Designing a nanobody against acyl-coenzyme A thioesterase THEM4

The target is acyl-coenzyme A thioesterase THEM4 from the bacterial division WOR-3: MPVKNSGNCFACGPNNEHGLRLDIRPNTEGVEFVFTPPARFQGWDGIVHGGIVSTLLDELIAWACSDRGFEAVTGELVVRFRKPLPVGRPVRGIGRIVREKGRLLVGESRLLDEAGETIAEAGGKMMKA

The starting nanobody, numbered sequentially rather than by an antibody scheme: QVQLVESGGGLVQAGDSLRLSCAASGLTFSDYRMGWFRQAPGREREFVASISWRGASSYGTDSVKGRFAISRDNAKNTMYLQMNSLKPEDTAVYYCAAGRSRSGSGNYDYWGQGTQVTVSS

This is the structural model for those sequences.
Amino acid sequence: MPVKNSGNCFACGPNNEHGLRLDIRPNTEGVEFVFTPPARFQGWDGIVHGGIVSTLLDELIAWACSDRGFEAVTGELVVRFRKPLPVGRPVRGIGRIVREKGRLLVGESRLLDEAGETIAEAGGKMMKA
Amino acid sequence: QVQLVESGGGLVQAGDSLRLSCAASGLTFSDYRMGWFRQAPGREREFVASISWRGASSYGTDSVKGRFAISRDNAKNTMYLQMNSLKPEDTAVYYCAAGRSRSGSGNYDYWGQGTQVTVSS
């Protein structure tokens, strides 16, 4: 199924004025970002909404697919929330592909606080477009 | 301050080969996806090929994929497009681009001024 990207992605699109505008870059095994979530992304006061956390984790896996040369859509994302993500504090995201078979790419992603401890993590099954 | 400078264009005969180069400065080259686009007069700009920072390539059409090869040398801050079996329909200005997009055909942040490739029959 063909997909298009006009720069309006909620997570990384430079043209989406209401988006996260994540600055994704390469690392040794995949991709990473640093992001400081503003208060407008909160769920409970001072705490980033779990949906935004999930978006961060999903985007890392999507970019990891792109790092392998593939445009992919999320077929399954399983998120484990370990602790709350405070608004206004930097979070480091990392993502990588751990398995590729046919149209399937299996990825992992994780969000780390300033001390390097896991805030949340995900596994994803991505389908090549 | 970022500059992308294409070279290697020219006038050739159908069936010939050309190698285009794109020299980049003012950016951390290894952090960028690089791409080639082309535009013939009166036509919209067309995606030709891209190469991720890790070296994974993609191509715009099957015709291009079988004849063109994109590569990069991060030590030289240079991207290349090897064009084989050139046809008159490949005649266009070829542009180098650099960006941080998930899609090879997607948004690019920086563009070169282009190099002319003309293929005569």
């Amino acid at each position: 199924m063909p997909v298009k990207n006009s720069g309006n992605c909620f997570a990384c699109g430079p043209n989406n004025e209401h988006g996260l505008r994540l600055d994704i870059r390469p690392n040794t095994e995949g991709v990473e970002f640093v992001f400081t979530p503003p208060a407008r992304f909160q769920g409970w006061d001072g705490i980033v909404h779990g949906g935004i956390v999930s978006t961060l984790l999903d985007e890392l896996i999507a970019w990891a697919c792109s790092d392998r040369g593939f445009e992919a859509v999320t077929g399954e994302l399983v998120v484990r929330f370990r602790k709350p993500l405070p608004v206004g504090r930097p979070v480091r995201g990392i993502g990588r592909i751990v398995r590729e078979k046919g149209r399937l790419l299996v990825g992992e992603s994780r969000l780390l606080d300033e001390a390097g401890e896991t805030i949340a993590e995900a596994g994803g099954k991505m389908m090549k477009a | 301050q970022v500059q992308l400078v294409e070279s290697g264009g020219g006038l050739v005969q159908a069936g010939d080969s050309l190698r285009l180069s794109c020299a980049a400065s003012g950016l951390t080259f290894s952090d960028y996806r690089m791409g080639w686009f082309r535009q013939a007069p009166g036509r919209e700009r067309e995606f030709v090929a891209s190469i991720s920072w890790r070296g994974a390539s993609s191509y715009g059409t099957d015709s291009v994929k079988g004849r063109f090869a994109i590569s990069r040398d991060n030590a030289k801050n240079t991207m290349y497009l090897q064009m084989n079996s050139l046809k008159p329909e490949d005649t266009a200005v070829y542009y180098c681009a650099a960006g941080r997009s998930r899609s090879g055909s997607g948004n690019y942040d920086y563009w070169g001024q282009g190099t002319q490739v003309t293929v005569s029959s």

All structures and binding effects here are computed estimates that only experiments could confirm.

Design 1. In the starting nanobody, our running best, D31 just grazes target P26 and G104 just grazes target E71. Is D31E+G104A a predicted upgrade for binding? Result: Yes, it's an upgrade, and both swaps carry forward. E31 forms a salt bridge with target R25 and rests against P26, while A104 makes a backbone hydrogen bond to target E71. Binder R33 loses its bond to the backbone of target S66. Glutamate's reach may help, as may alanine's stiffer backbone, but we cannot separate the two.

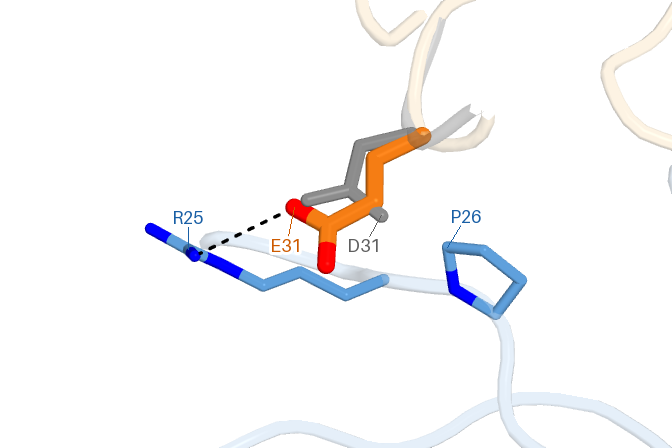
D31E beside target R25 and P26, with the old side chain gray, the new one orange and the target's residues blue. Only one of the repeated predictions is pictured each time, with dashes for its possible hydrogen bonds; the text goes by what most predictions agree on, which may be fewer bonds.

Design 2. In the binder's CDR3 loop, S101 brushes target W63 and S66, S103 hydrogen-bonds to target E71, S105 has no lasting partner, and N107 skims target N5, S6, G7, P14 and N15. If S101T+S103F+S105Q+N107W were the only difference from the running best, would predicted binding remain the same? Result: No, it would increase, and all four swaps are kept. W107 lies against target S6, G7, P14 and N15, F103 against N5 and C9, and Q105 against K4. The backbones of Q105 and W107 hydrogen-bond to that of target N5. T101 only brushes target W63, and binder R102 stops packing against target S66. Together, the larger side chains probably give a better grip on the target's N-terminal loop.

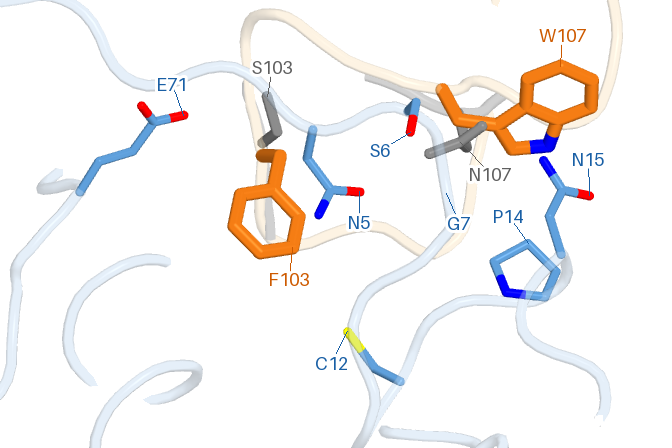
N107W and S103F, with target residues including N5, P14, N15 and E71.

Design 3. Binder E31 pairs with target R25 and leans on P26, while binder F103 covers target N5 and C9. Is E31D+F103S predicted to bind better, worse or the same as the running best? Result: Worse, so neither swap is kept. D31 still makes the salt bridge and S103 regains the hydrogen bond to target E71, but both positions lose their packing. This suggests that polar contacts alone do not make up for the lost surface.

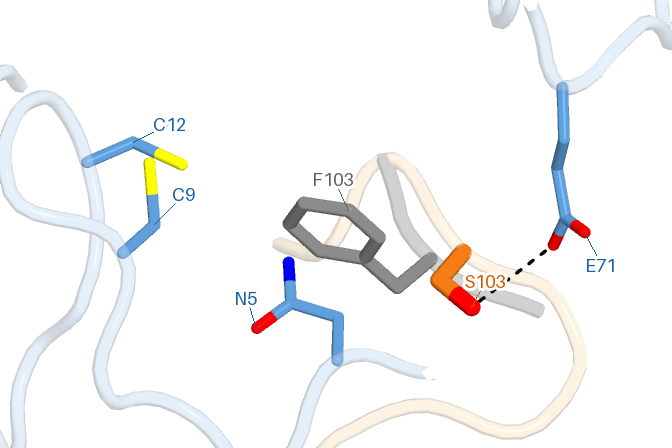
F103S near target N5, C9, C12 and E71.

Design 4. In CDR2, binder R54 lies against target D67, forms a salt bridge with it, and hydrogen-bonds to the target backbone at N27 and G30. Binder S52 grazes target S66 and D67, T101 grazes target W63, and A104 bonds to target E71. Is S52L+R54N+T101V+A104K an upgrade over the running best? Result: No, it's a large predicted downgrade and is dropped. No reliable bound arrangement emerges, so there are no new contacts to read. Asparagine lacks arginine's charge and reach, a plausible cause, though any of the swaps could contribute.

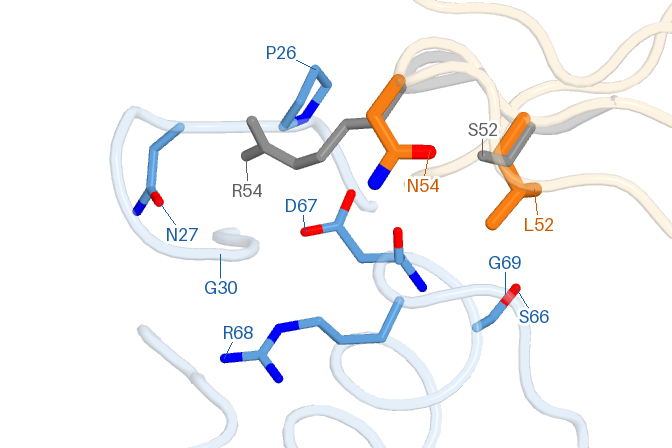
R54N and S52L laid onto the earlier design's pose, near target N27, G30, S66 and D67.

Design 5. Binder R100 forms a salt bridge with target D23 but sits near the like charge of target R25. Binder E31 meets target R25 and P26, R54 holds target N27, G30 and D67, and G106 brushes target N5. With E31A+R54Y+R100F+G106N as the only difference, would predicted binding remain the same? Result: No, it would fall sharply, and the running best stands. The nanobody cannot be placed with confidence. Removing the charged partners of target R25, D67 and D23 together may cost more than easing the repulsion could repay.

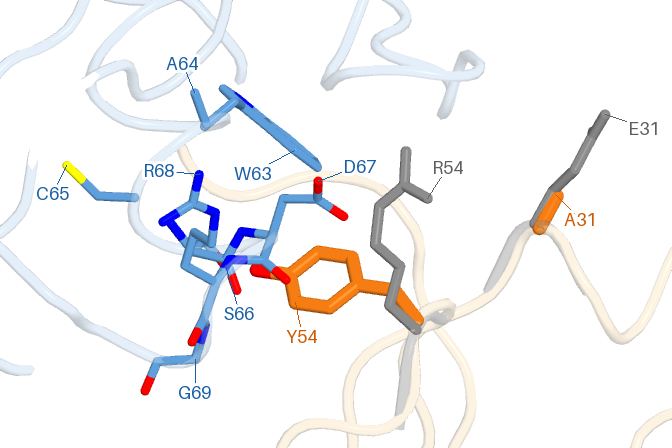
R54Y and E31A overlaid on the earlier design's pose, with target W63 through G69.

Design 6. Binder R102 forms a salt bridge with target E59, lies along A62 and W63 of the same helix, and makes a backbone hydrogen bond to target S66. Can you tell me whether R102S is better, worse or the same for binding? Result: Far worse in the prediction, with no dependable pose, so R102 stays. A lone swap lets us assign the loss to this position. Serine is presumably too short to cover the helix, and it offers E59 no opposite charge.

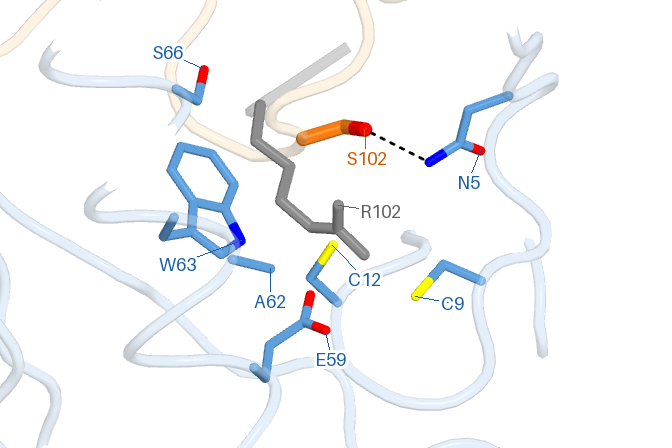
R102S with target residues including E59, A62, W63 and S66.

Design 7. Binder R102 holds the target helix around E59, with T101 brushing target W63, F103 resting on target N5 and C9, and E31 pairing with target R25. Is E31K+T101M+R102Q+F103R an upgrade? Result: No, it's a steep predicted downgrade and is set aside. The bound position is uncertain. Losing R102 could be enough, and lysine at 31 might also be repelled by target R25.

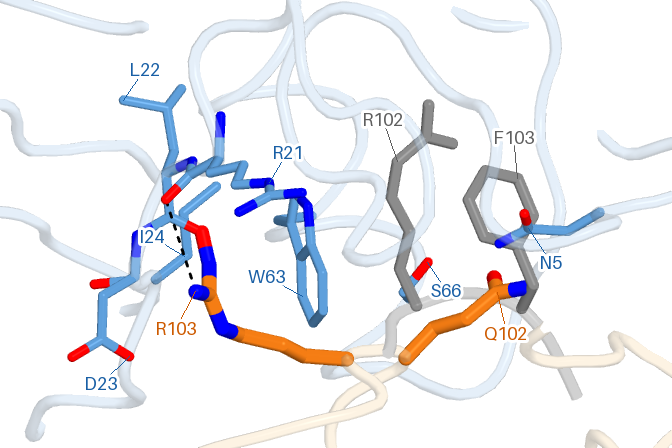
R102Q and F103R, with target residues including N5, D23, W63 and S66.

Design 8. Binder E31 and R100 pair with target R25 and D23 respectively, T101 lightly meets target W63, and F103 covers target N5 and C9. If we made only E31R+R100T+T101W+F103S, would predicted binding hold steady? Result: No, it would decrease greatly, and nothing carries forward. Without a trustworthy complex, we can only infer that undoing the charge pairs and shrinking F103 hurts. The bulky tryptophan may also crowd the interface.

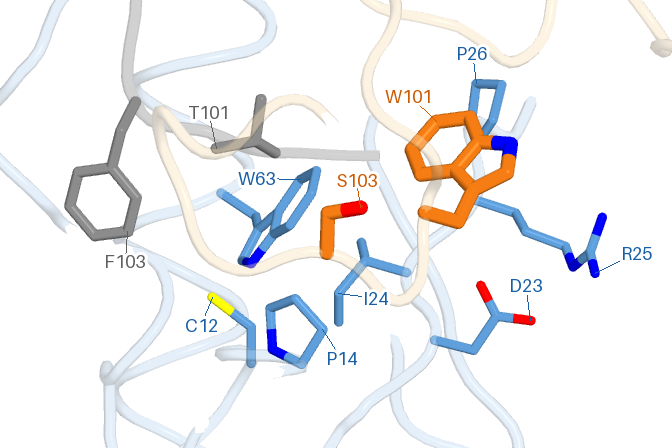
F103S and T101W placed on the earlier design's pose, with target C12, D23, R25 and W63.

Design 9. Binder R102 grips the target helix, while binder W107 bonds to the backbone of target N5 and covers S6, G7, P14 and N15. Should we expect R102G+W107P to bind better, worse or the same? Result: Much worse by prediction, with no convincing placement, so both swaps are discarded. Glycine has no side chain, and proline lacks both tryptophan's broad face and a backbone NH. The hold on helix and loop probably weakens at once, though proline's share is unknown.

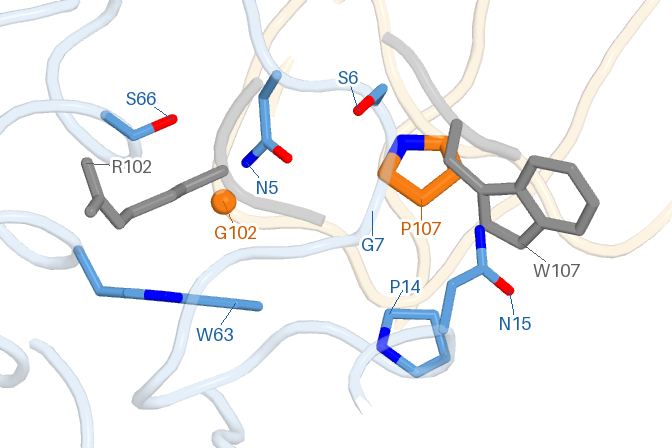
R102G and W107P, with target residues including N5, P14, W63 and S66.

Design 10. Binder D109, late in CDR3, makes only glancing contact with target P14. Is D109R an upgrade over the running best? Result: Yes, it's a predicted upgrade and becomes the running best. R109 has no persistent contact with the target, so the contacts do not explain the gain. An effect on loop shape or overall charge is possible.

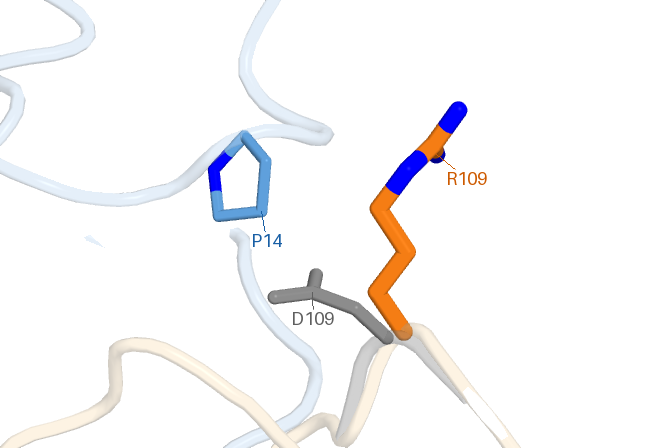
D109R with target P14.

Design 11. Binder Q105 rests on target K4 and bonds backbone to backbone with target N5, which binder G106 grazes. Would Q105L+G106N alone leave predicted binding unchanged? Result: No, it would drop a long way, and the pair is rejected. L105 loses steady contact, N106 still only grazes N5, and binder W107 loses its own backbone bond to N5. Gains elsewhere do not compensate: binder R33 and S52 bond to the backbones of target S66 and D67, and binder W53 meets target V31. Either swap may distort the turn that lines up the two backbones.

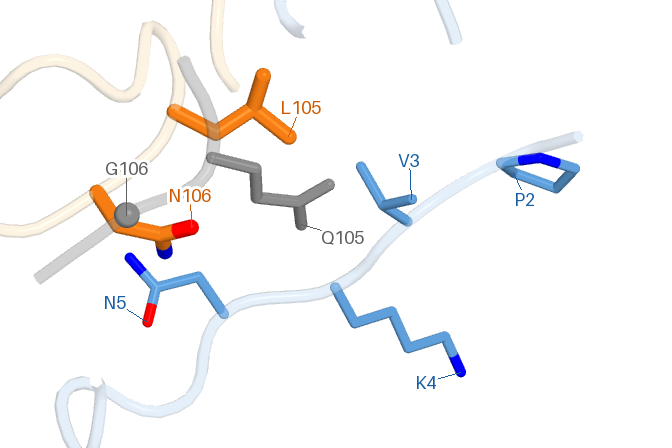
Q105L and G106N beside target P2, V3, K4 and N5.

Design 12. Binder S30 skims target P26. Binder A104, in the current running best, sits against target P2 as well as bonding to E71. Can you tell me, is S30H+A104G better, worse or the same? Result: Predicted binding is far worse, with no settled pose, so the running best stays. Glycine would give up the methyl group against P2 and could loosen CDR3, but histidine's bulk at 30 may matter too.

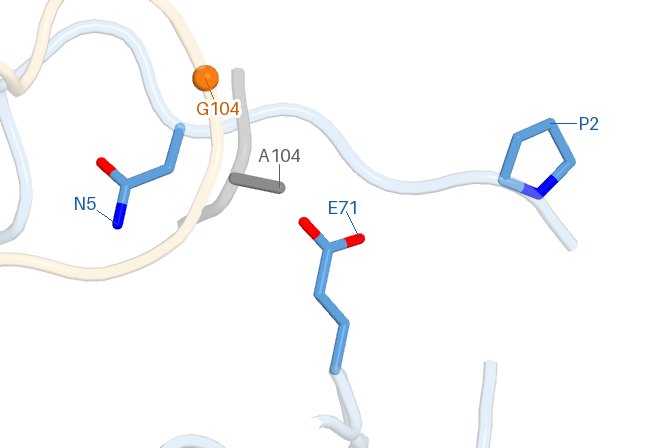
A104G near target P2, N5 and E71.

Design 13. Binder R54 holds target N27, G30 and D67, and F103 now rests on target N5 alone. Binder S30 grazes target P26, and A56 grazes target R68 and G69. Is S30T+R54S+A56I+F103S an upgrade? Result: No, it's a large computed downgrade and is not kept. The complex is too uncertain to interpret. Trading two large contacting side chains for serines is a likely cause, although neither trade is isolated.

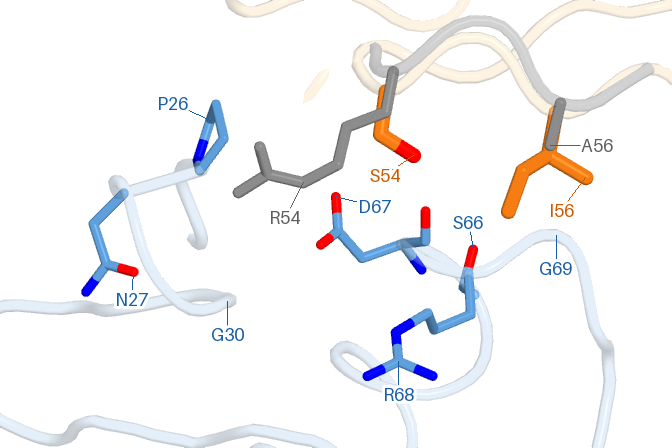
R54S and A56I laid onto the earlier design's pose, near target N27, G30, D67 and R68.

Design 14. In the running best, binder E31 leans on target P26, no longer showing its salt bridge, and F103 leans on target N5. If E31W+F103Y were the only difference, would predicted binding remain the same? Result: Yes, about the same, so the running best is retained. W31 lies against target R25 and P26, and Y103 keeps the contact with N5. Binder W53 gains packing with target V31, and binder R100 bonds to the backbone of target I24. Position 31 apparently can do without a charge, and either ring seems to serve at 103.

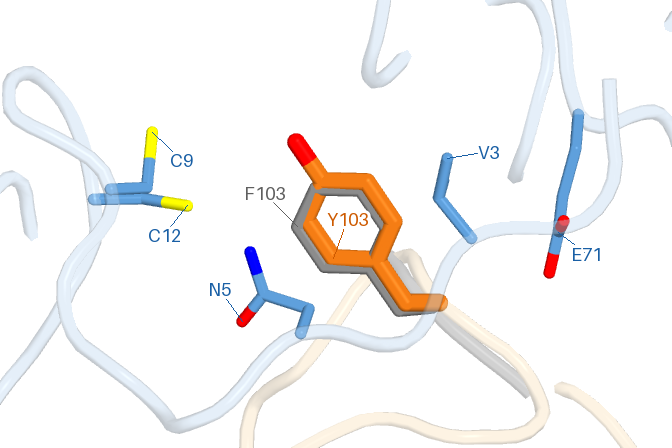
F103Y with target V3, N5, C9, C12 and E71.

Design 15. Binder R102 still engages target E59, A62, W63 and S66. Is R102G on its own better, worse or the same as the running best? Result: Far worse in predicted binding, with no reliable pose, and arginine is kept. Like serine, glycine could in principle still make a backbone hydrogen bond, so the loss probably reflects the missing long, charged side chain.

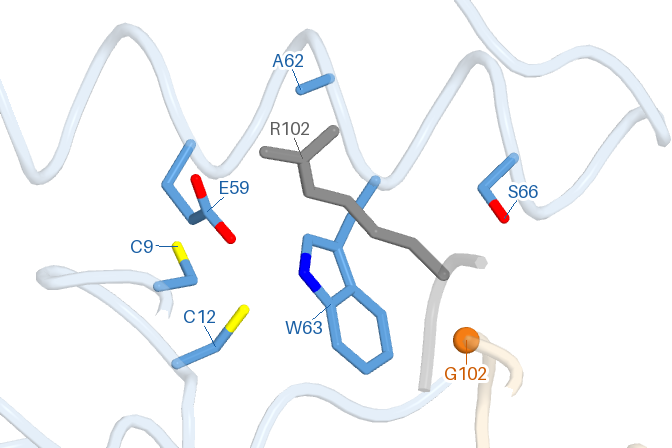
R102G with target residues including E59, A62, W63 and S66.

Design 16. Binder R54 and R100 form salt bridges with target D67 and D23, T101 brushes target W63, and A104 meets target P2 and E71. Is R54L+R100P+T101R+A104S an upgrade? Result: No, it's a severe predicted downgrade and is dropped. No credible bound structure appears. Leucine and proline cannot make those salt bridges, and proline may reshape CDR3, but the blame cannot be divided.

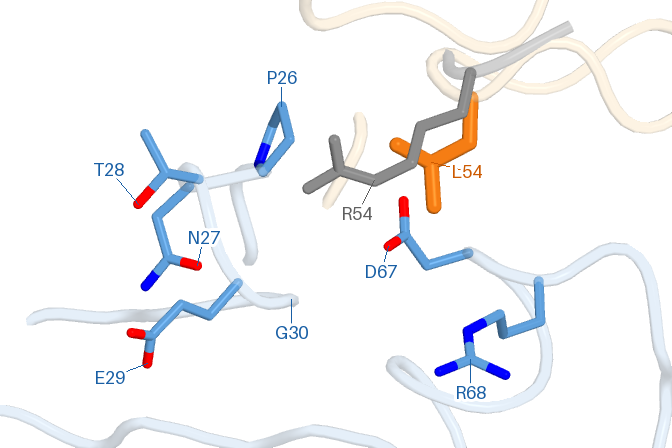
R54L overlaid on the earlier design's pose, near target N27, G30 and D67.

The best design overall is design 10, which carries D31E+S101T+S103F+G104A+S105Q+N107W+D109R. It has a confidently modelled interface and is predicted to bind far better than the start.

Its sequence: QVQLVESGGGLVQAGDSLRLSCAASGLTFSEYRMGWFRQAPGREREFVASISWRGASSYGTDSVKGRFAISRDNAKNTMYLQMNSLKPEDTAVYYCAAGRTRFAQGWYRYWGQGTQVTVSS

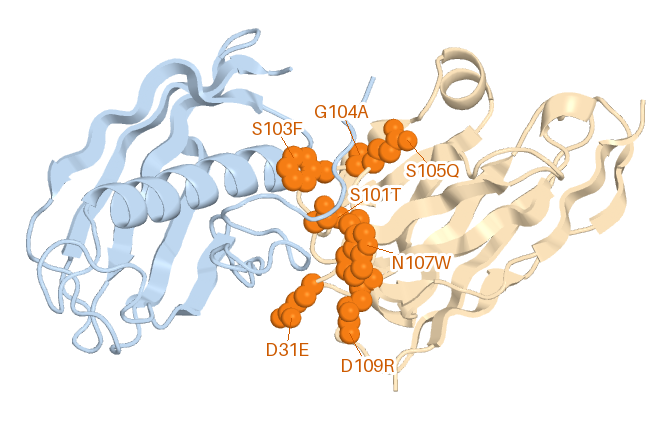
The whole final complex, with the target pale blue, the binder pale orange and the side chains that differ from the start as orange spheres.

So what does this target want from a binder? The predictions most clearly favor arginine at binder 102, long enough to lie along target A62 and W63 and charged to pair with E59. They also favor keeping binder R54 opposite target D67 and R100 opposite target D23, though that evidence comes only from combined swaps. Binder W53 against target I24, R25, P26 and W63, binder R33 at target S66, and framework F47 at target P2 belong to the interface but are never varied.

Along the target's N-terminal loop, the predictions favor a group of binder residues: an aromatic ring at 103, alanine at 104, glutamine and glycine at 105 and 106, and tryptophan at 107, with backbone bonds to target N5. Binder position 31 appears to suit a side chain large enough to rest on target P26, and arginine is favored over aspartate at 109 for reasons the contacts do not show. The changes to avoid, by these predictions, are stripping out the interface arginines, shrinking the side chains that pack, and disturbing the CDR3 turn beside target N5.